Interviewer: How can a small protein cover exposed hydrophobic side chains while accommodating the charges around them? That is the problem posed by this site on a KTSC domain-containing protein from Sphingomonadales.

The target sequence is: MRAAKLNSSAIARILYDDEARTLSIWFHGSGRYVYFDVPREVFDSLRDAPSAGLYFRDKVKGRYRCISDPDRKRFRPADAA

The starting minibinder, of 67 residues, is: SALEGLSPAEKMRVVDRNGKALILMIARGEISEKEALSFLRKNFKEYGISFSELKERFMALYKDYQQ

Modelled complex:
């Protein structure tokens, strides 16, 4: 698993599961979203983007199947690095 | 579309990969089995795979995970 905390006004944390090929995104002010069938390169680019929020809007939003059910459970250490 | 370029076997591999990811989320307490099946039904409708087959495949993967 690959995790990063971001310095972004929109996105707090991301997590990539290489085996599942899933990208988890924790948005500020809302829960987690899990995106399916995401290339590892998308995670790397989102992590390194000058604006993670703009990168998400332009390259991730609406492009991958996702569970858009905000996590009602509090963030757990096992969900990130 | 990417769907039109996939063989039946390739479609099923995508379904199975998504099923494995859903099983990990169930194990973490993040979603229920019902929610996972609903995701598969909703997101793979256009693959031409019956919900009965989607469910059967998912339950087989889940049983294997529990071993």
């Amino acid at each position: 698993m690959r995790a990063a905390k971001l310095n972004s006004s929109a996105i707090a944390r991301i997590l990539y599961d290489d085996e599942a090929r899933t990208l988890s995104i924790w948005f500020h002010g809302s829960g987690r979203y899990v995106y399916f069938d995401v290339p590892r390169e998308v995670f790397d680019s989102l992590r390194d983007a000058p604006s993670a929020g703009l990168y998400f809007r332009d390259k991730v939003k609406g492009r991958y199947r996702c569970i858009s059910d905000p996590d009602r459970k509090r963030f757990r250490p096992a969900d990130a690095a | 579309s990417a769907l039109e370029g996939l063989s039946p076997a390739e479609k099923m591999r995508v379904v199975d990969r998504n099923g494995k990811a859903l099983i990990l989320m169930i194990a973490r307490g993040e979603i229920s089995e019902k929610e996972a099946l609903s995701f598969l039904r909703k997101n793979f409708k256009e693959y031409g795979i019956s919900f009965s087959e989607l469910k059967e495949r998912f339950m087989a993967l889940y049983k294997d995970y529990q071993q």

Designer: The complexes are modeled, so every structure and binding outcome here is a prediction rather than a measurement.

Interviewer: What do the binder mutations E30->D and F39->I do?

Designer: They rank far below the start, our baseline. Loop residue E30 originally forms a salt bridge with target R32, while F39, in helix 2, rests against target F36, R65, C66 and I67. The variant has no reliable placement, so its contacts cannot explain the loss.

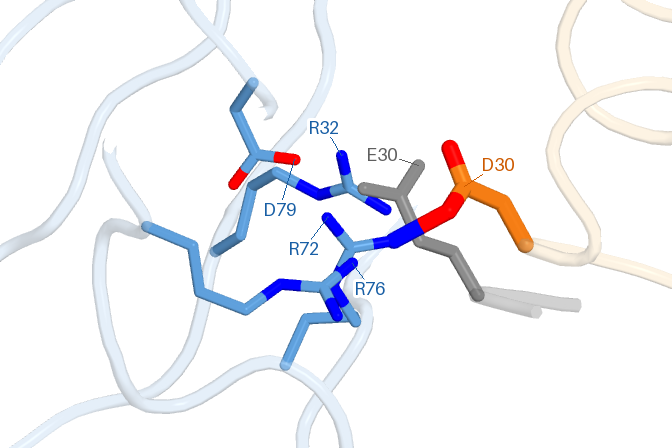
E30->D near target R32, R72, R76 and D79, with the old side chain gray, the new one orange and target residues blue. The close-ups each come from a single predicted structure, whose polar contacts are dashed; the text counts only contacts that most of the models share.

Interviewer: And L22->V with R28->W, both in helix 1?

Designer: That is a large predicted loss. In the baseline, L22 touches target F36 and R28 pairs with target D17. Valine shortens one side chain and tryptophan removes the other's charge. Either could matter, but the new pose is uncertain.

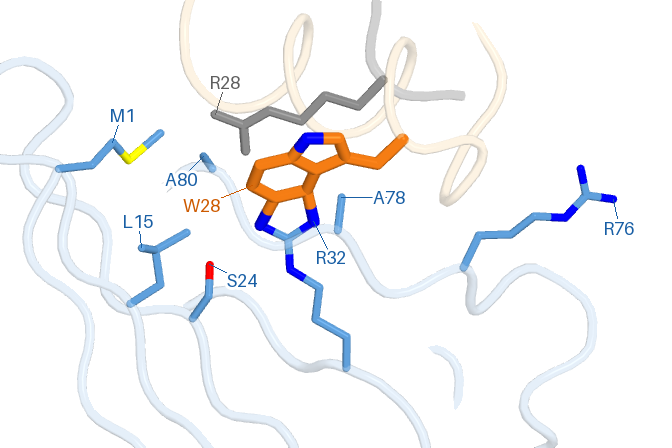
R28->W with target M1, L15, S24, R32, R76, A78 and A80.

Interviewer: What about A21->L and F44->Q?

Designer: They are predicted to weaken binding greatly. A21, in helix 1, sits against target F36, and loop residue F44 against target R65. Leucine might crowd its neighbor, though without a dependable pose that is conjecture.

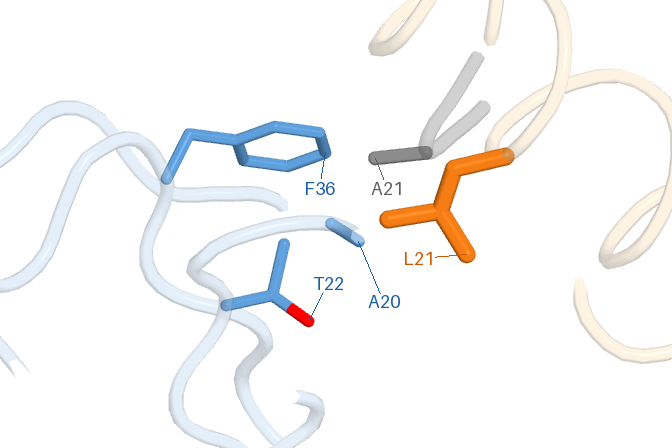
A21->L beside target A20, T22 and F36.

Interviewer: How does N18->A with R28->N fare?

Designer: It ranks far lower, with no convincing arrangement. N18, in helix 1, touches target F36 and hydrogen-bonds to target D37. Alanine's side chain cannot make that bond, nor can asparagine replace R28's salt bridge.

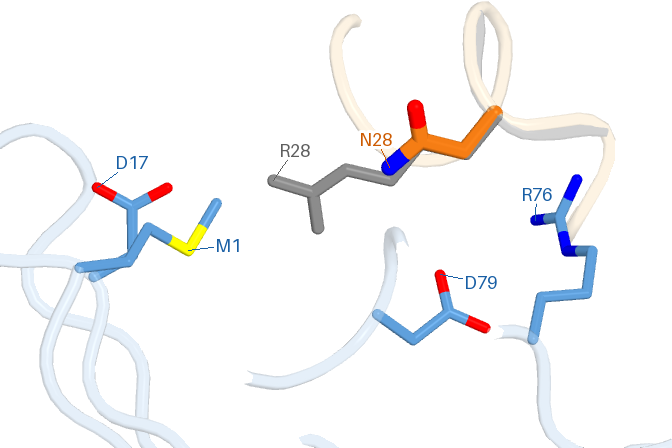
R28->N laid onto the earlier design's pose, with target M1, D17, R76 and D79.

Interviewer: And N18->G with F44->Y?

Designer: This design is a poorer predicted binder. G18 loses the hydrogen bond and only grazes target F36. Y44 keeps no consistent contact, although binder E46 now meets target R65. Glycine may also loosen helix 1.

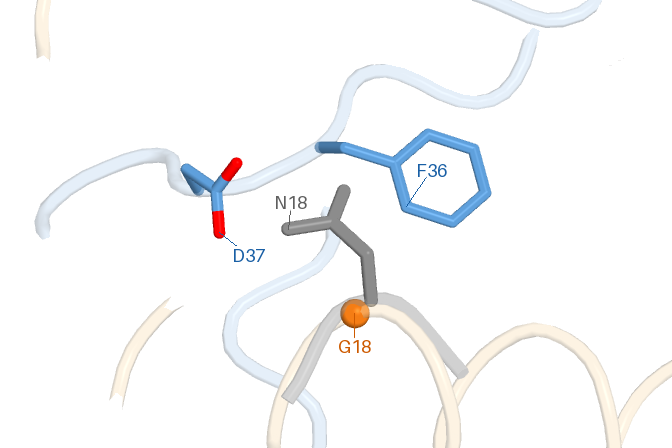
N18->G beside target F36 and D37.

Interviewer: What happens with L24->K and E46->D?

Designer: They are predicted to strengthen binding, and both enter the baseline. L24, in helix 1, merely brushes target A20, whereas K24 forms salt bridges with target D17 and E19. Loop position 46 has no lasting contact before or after, so matching those acids is the likelier explanation, though neither mutation is tested alone. Binder R17 also gains contact with target A20.

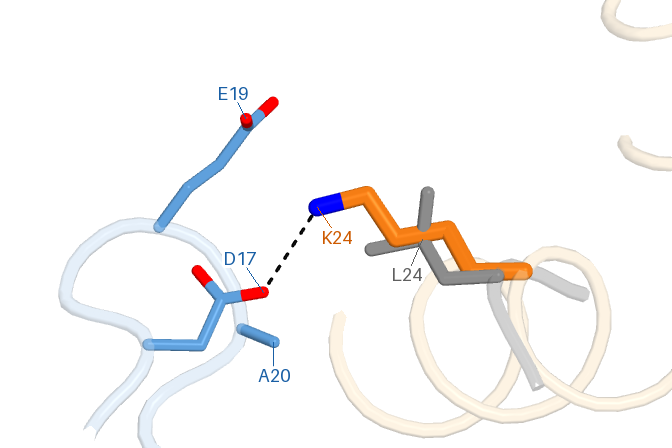
L24->K with target D17, E19 and A20.

Interviewer: From there, what about L22->F and R28->Y?

Designer: The pair is predicted to destabilize the complex severely. In this baseline, L22 lies against target F36, while R28 only skims target M1 and R72. The rings may fit poorly, but no trustworthy pose shows how.

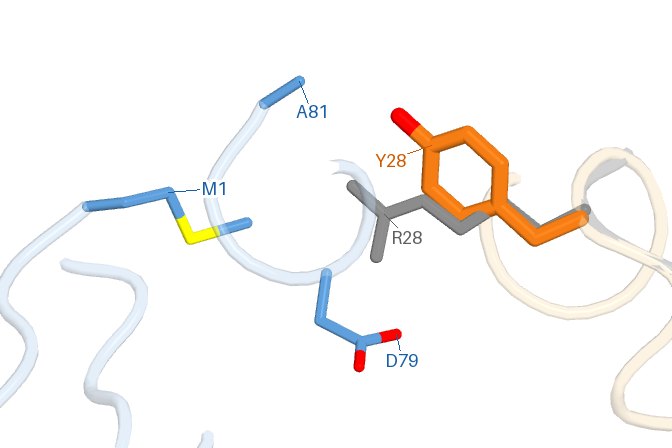
R28->Y laid onto the earlier design's pose, with target M1, D79 and A81.

Interviewer: And E30->K with F39->S?

Designer: A large predicted loss follows, with the placement unresolved. E30 pairs with target R32 and touches target R72, so lysine could be repelled. Serine also removes the ring covering target F36, R65 and I67.

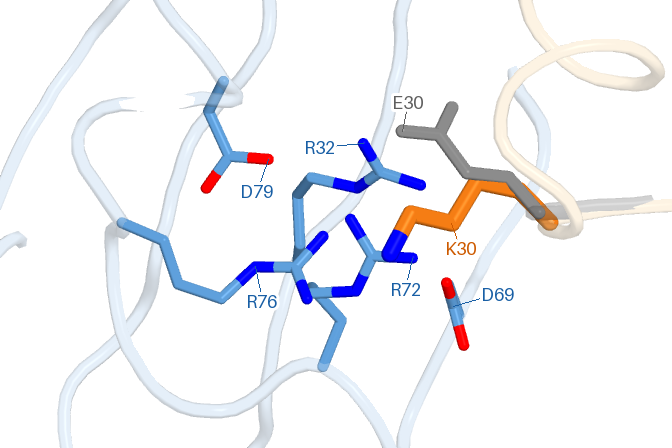
E30->K laid onto the earlier design's pose, with target R32, D69, R72, R76 and D79.

Interviewer: How about E30->D with F39->Q?

Designer: That ranks far below the baseline. Position 30 stays acidic, while a polar amide replaces the ring against target F36 and I67. Lost hydrophobic packing is plausible, but the new contacts are too uncertain to tell.

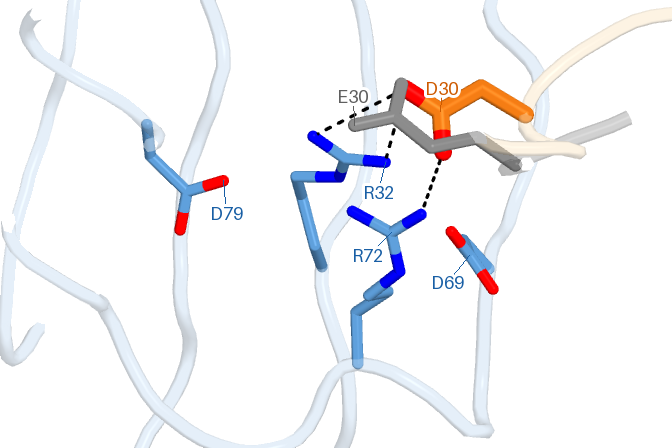
E30->D with target R32, D69, R72 and D79.

Interviewer: What do R28->F and F39->L give?

Designer: A much poorer predicted binder, without a settled pose. R28 has only glancing contacts in the baseline, whereas F39 is well engaged. Perhaps leucine, though hydrophobic, cannot replace a broad aromatic face.

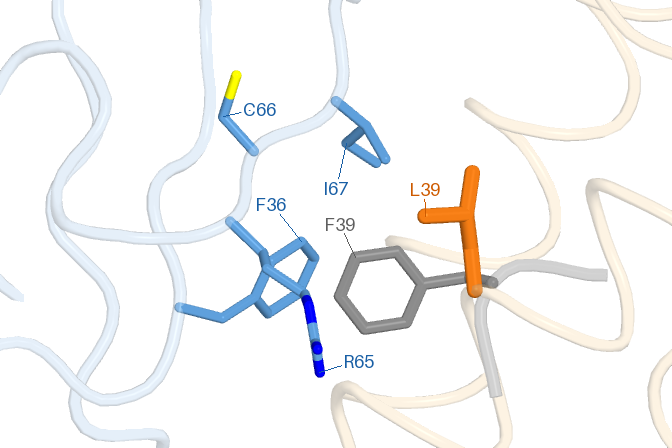
F39->L beside target F36, R65, C66 and I67.

Interviewer: And N18->F with E30->A?

Designer: Predicted binding weakens sharply. F18 still meets target F36 but loses the hydrogen bond to target D37. A30 trades the salt bridge for backbone hydrogen bonds with target R32 and R72. Binder M25 and Y47 gain contact with target I67 and R65, respectively, while binder R17 leaves target A20 and R21. The additions apparently fail to compensate.

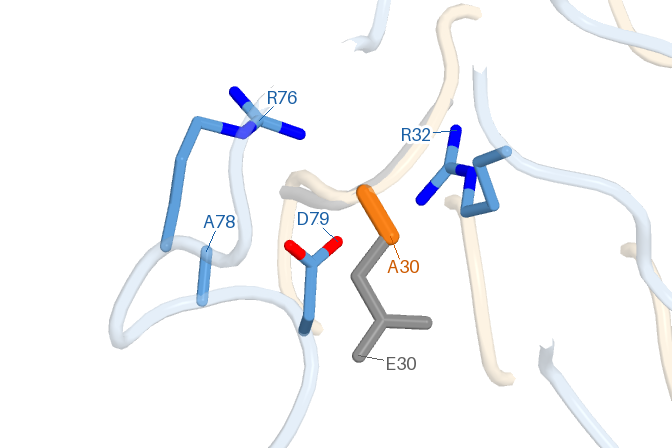
E30->A, with the old binder laid onto the new pose, near target R32, R76, A78 and D79.

Interviewer: What about E30->D with I49->V?

Designer: That is a predicted gain, and both mutations join the baseline. D30 keeps the salt bridge to target R32 and adds bridges to target R72 and R76, despite the target's acidic D69 and D79 nearby. Loop position 49 makes no persistent contact either way, though an indirect effect is possible. The shorter acid seems to suit this arginine cluster, suggesting that its earlier losses come from the accompanying F39 mutations.

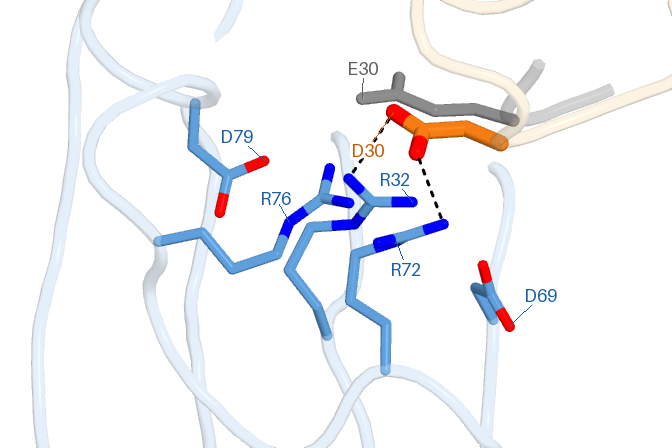
E30->D among target R32, D69, R72, R76 and D79.

Interviewer: How do L22->I and I31->T compare?

Designer: They rank lower. I22 retains contact with target F36 and also reaches target I67, but loop residue 31 loses its hold on I67. Threonine may be too small and polar there.

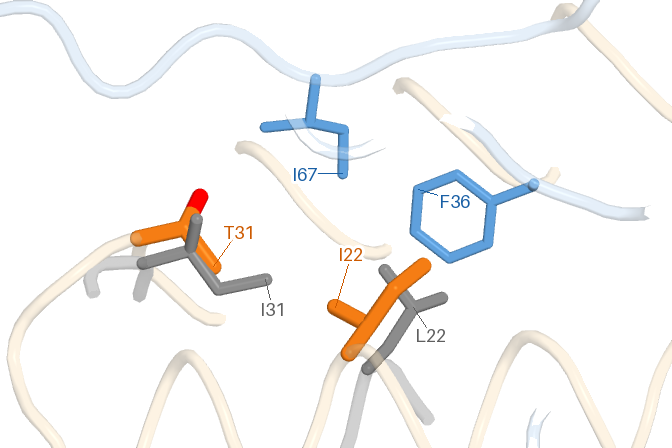
L22->I and I31->T beside target F36 and I67.

Interviewer: And I31->Q with F39->L?

Designer: These are predicted to destabilize the complex greatly. Both original residues touch target I67, so changing them together may uncover that hydrophobic patch. No reliable pose confirms this.

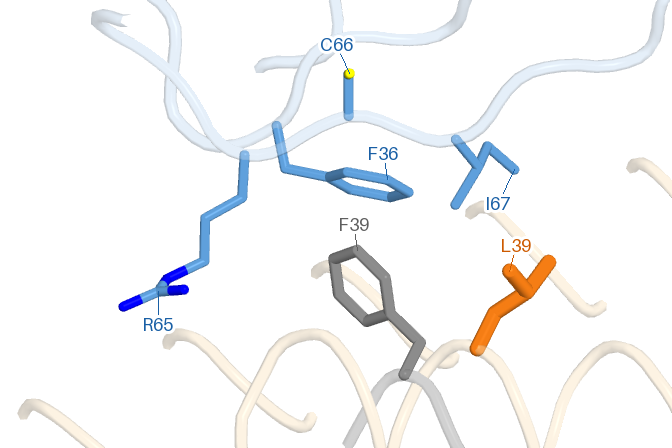
F39->L with target F36, R65, C66 and I67.

Interviewer: What about K24->G with F39->L?

Designer: The design ranks far lower, and its placement is unclear. Glycine cannot keep K24's salt bridge to target D17, and leucine again removes the aromatic ring. Their effects cannot be separated.

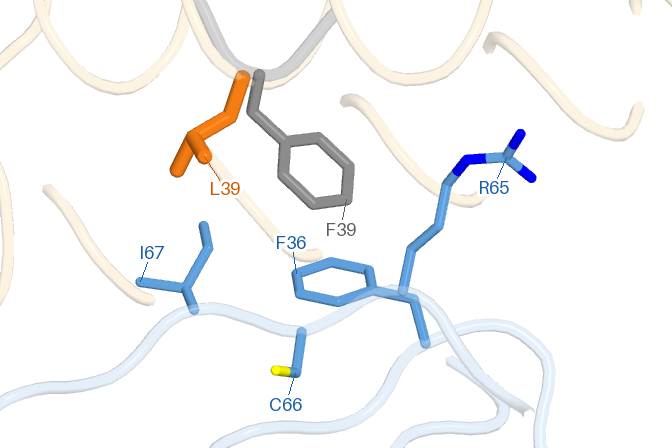
F39->L laid onto the earlier design's pose, with target F36, R65, C66 and I67.

Interviewer: And L3->A with L22->F?

Designer: The predicted loss is large. Loop residue L3 touches target D37, while A3 makes no regular contact. F22 still meets target F36, but binder I31 loses target I67, perhaps because the larger ring disturbs nearby packing.

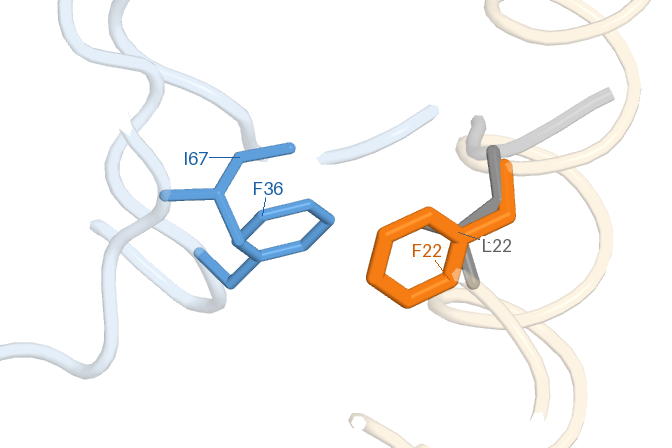
L22->F beside target F36 and I67.

Interviewer: Which design ranks highest overall?

Designer: The one carrying L24->K, E30->D, E46->D and I49->V. It is a far better predicted binder than the start, with a confidently modeled interface.

Its sequence is: SALEGLSPAEKMRVVDRNGKALIKMIARGDISEKEALSFLRKNFKDYGVSFSELKERFMALYKDYQQ

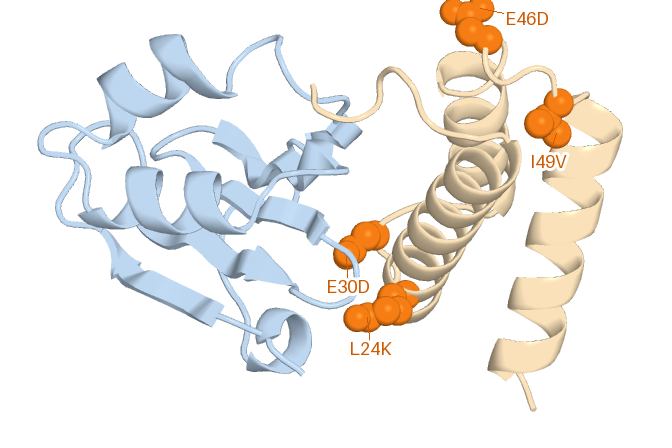
The whole final complex, with the target pale blue, the binder pale orange and side chains differing from the start as orange spheres.

Interviewer: So what does this target want from a binder?

Designer: The predictions favor a hydrophobic center with matched charges around it. Binder L22, M25, I31 and F39 cover the target's strand residues V34, F36 and I67. Binder N18 supplies an amide and R17 a positive charge for target D37. At the edges, the favored residues are lysine at binder position 24, facing target D17, and aspartate at 30, facing target R32, R72 and R76.

The predictions argue against removing the binder's ring at 39, reshaping L22, making I31 polar, or giving up N18's hydrogen bond or the acid at 30. Replacements of binder R28 and F44 also appear only in lower-ranking designs, which the final contacts do not explain. Because every mutation comes paired, each preference remains an inference.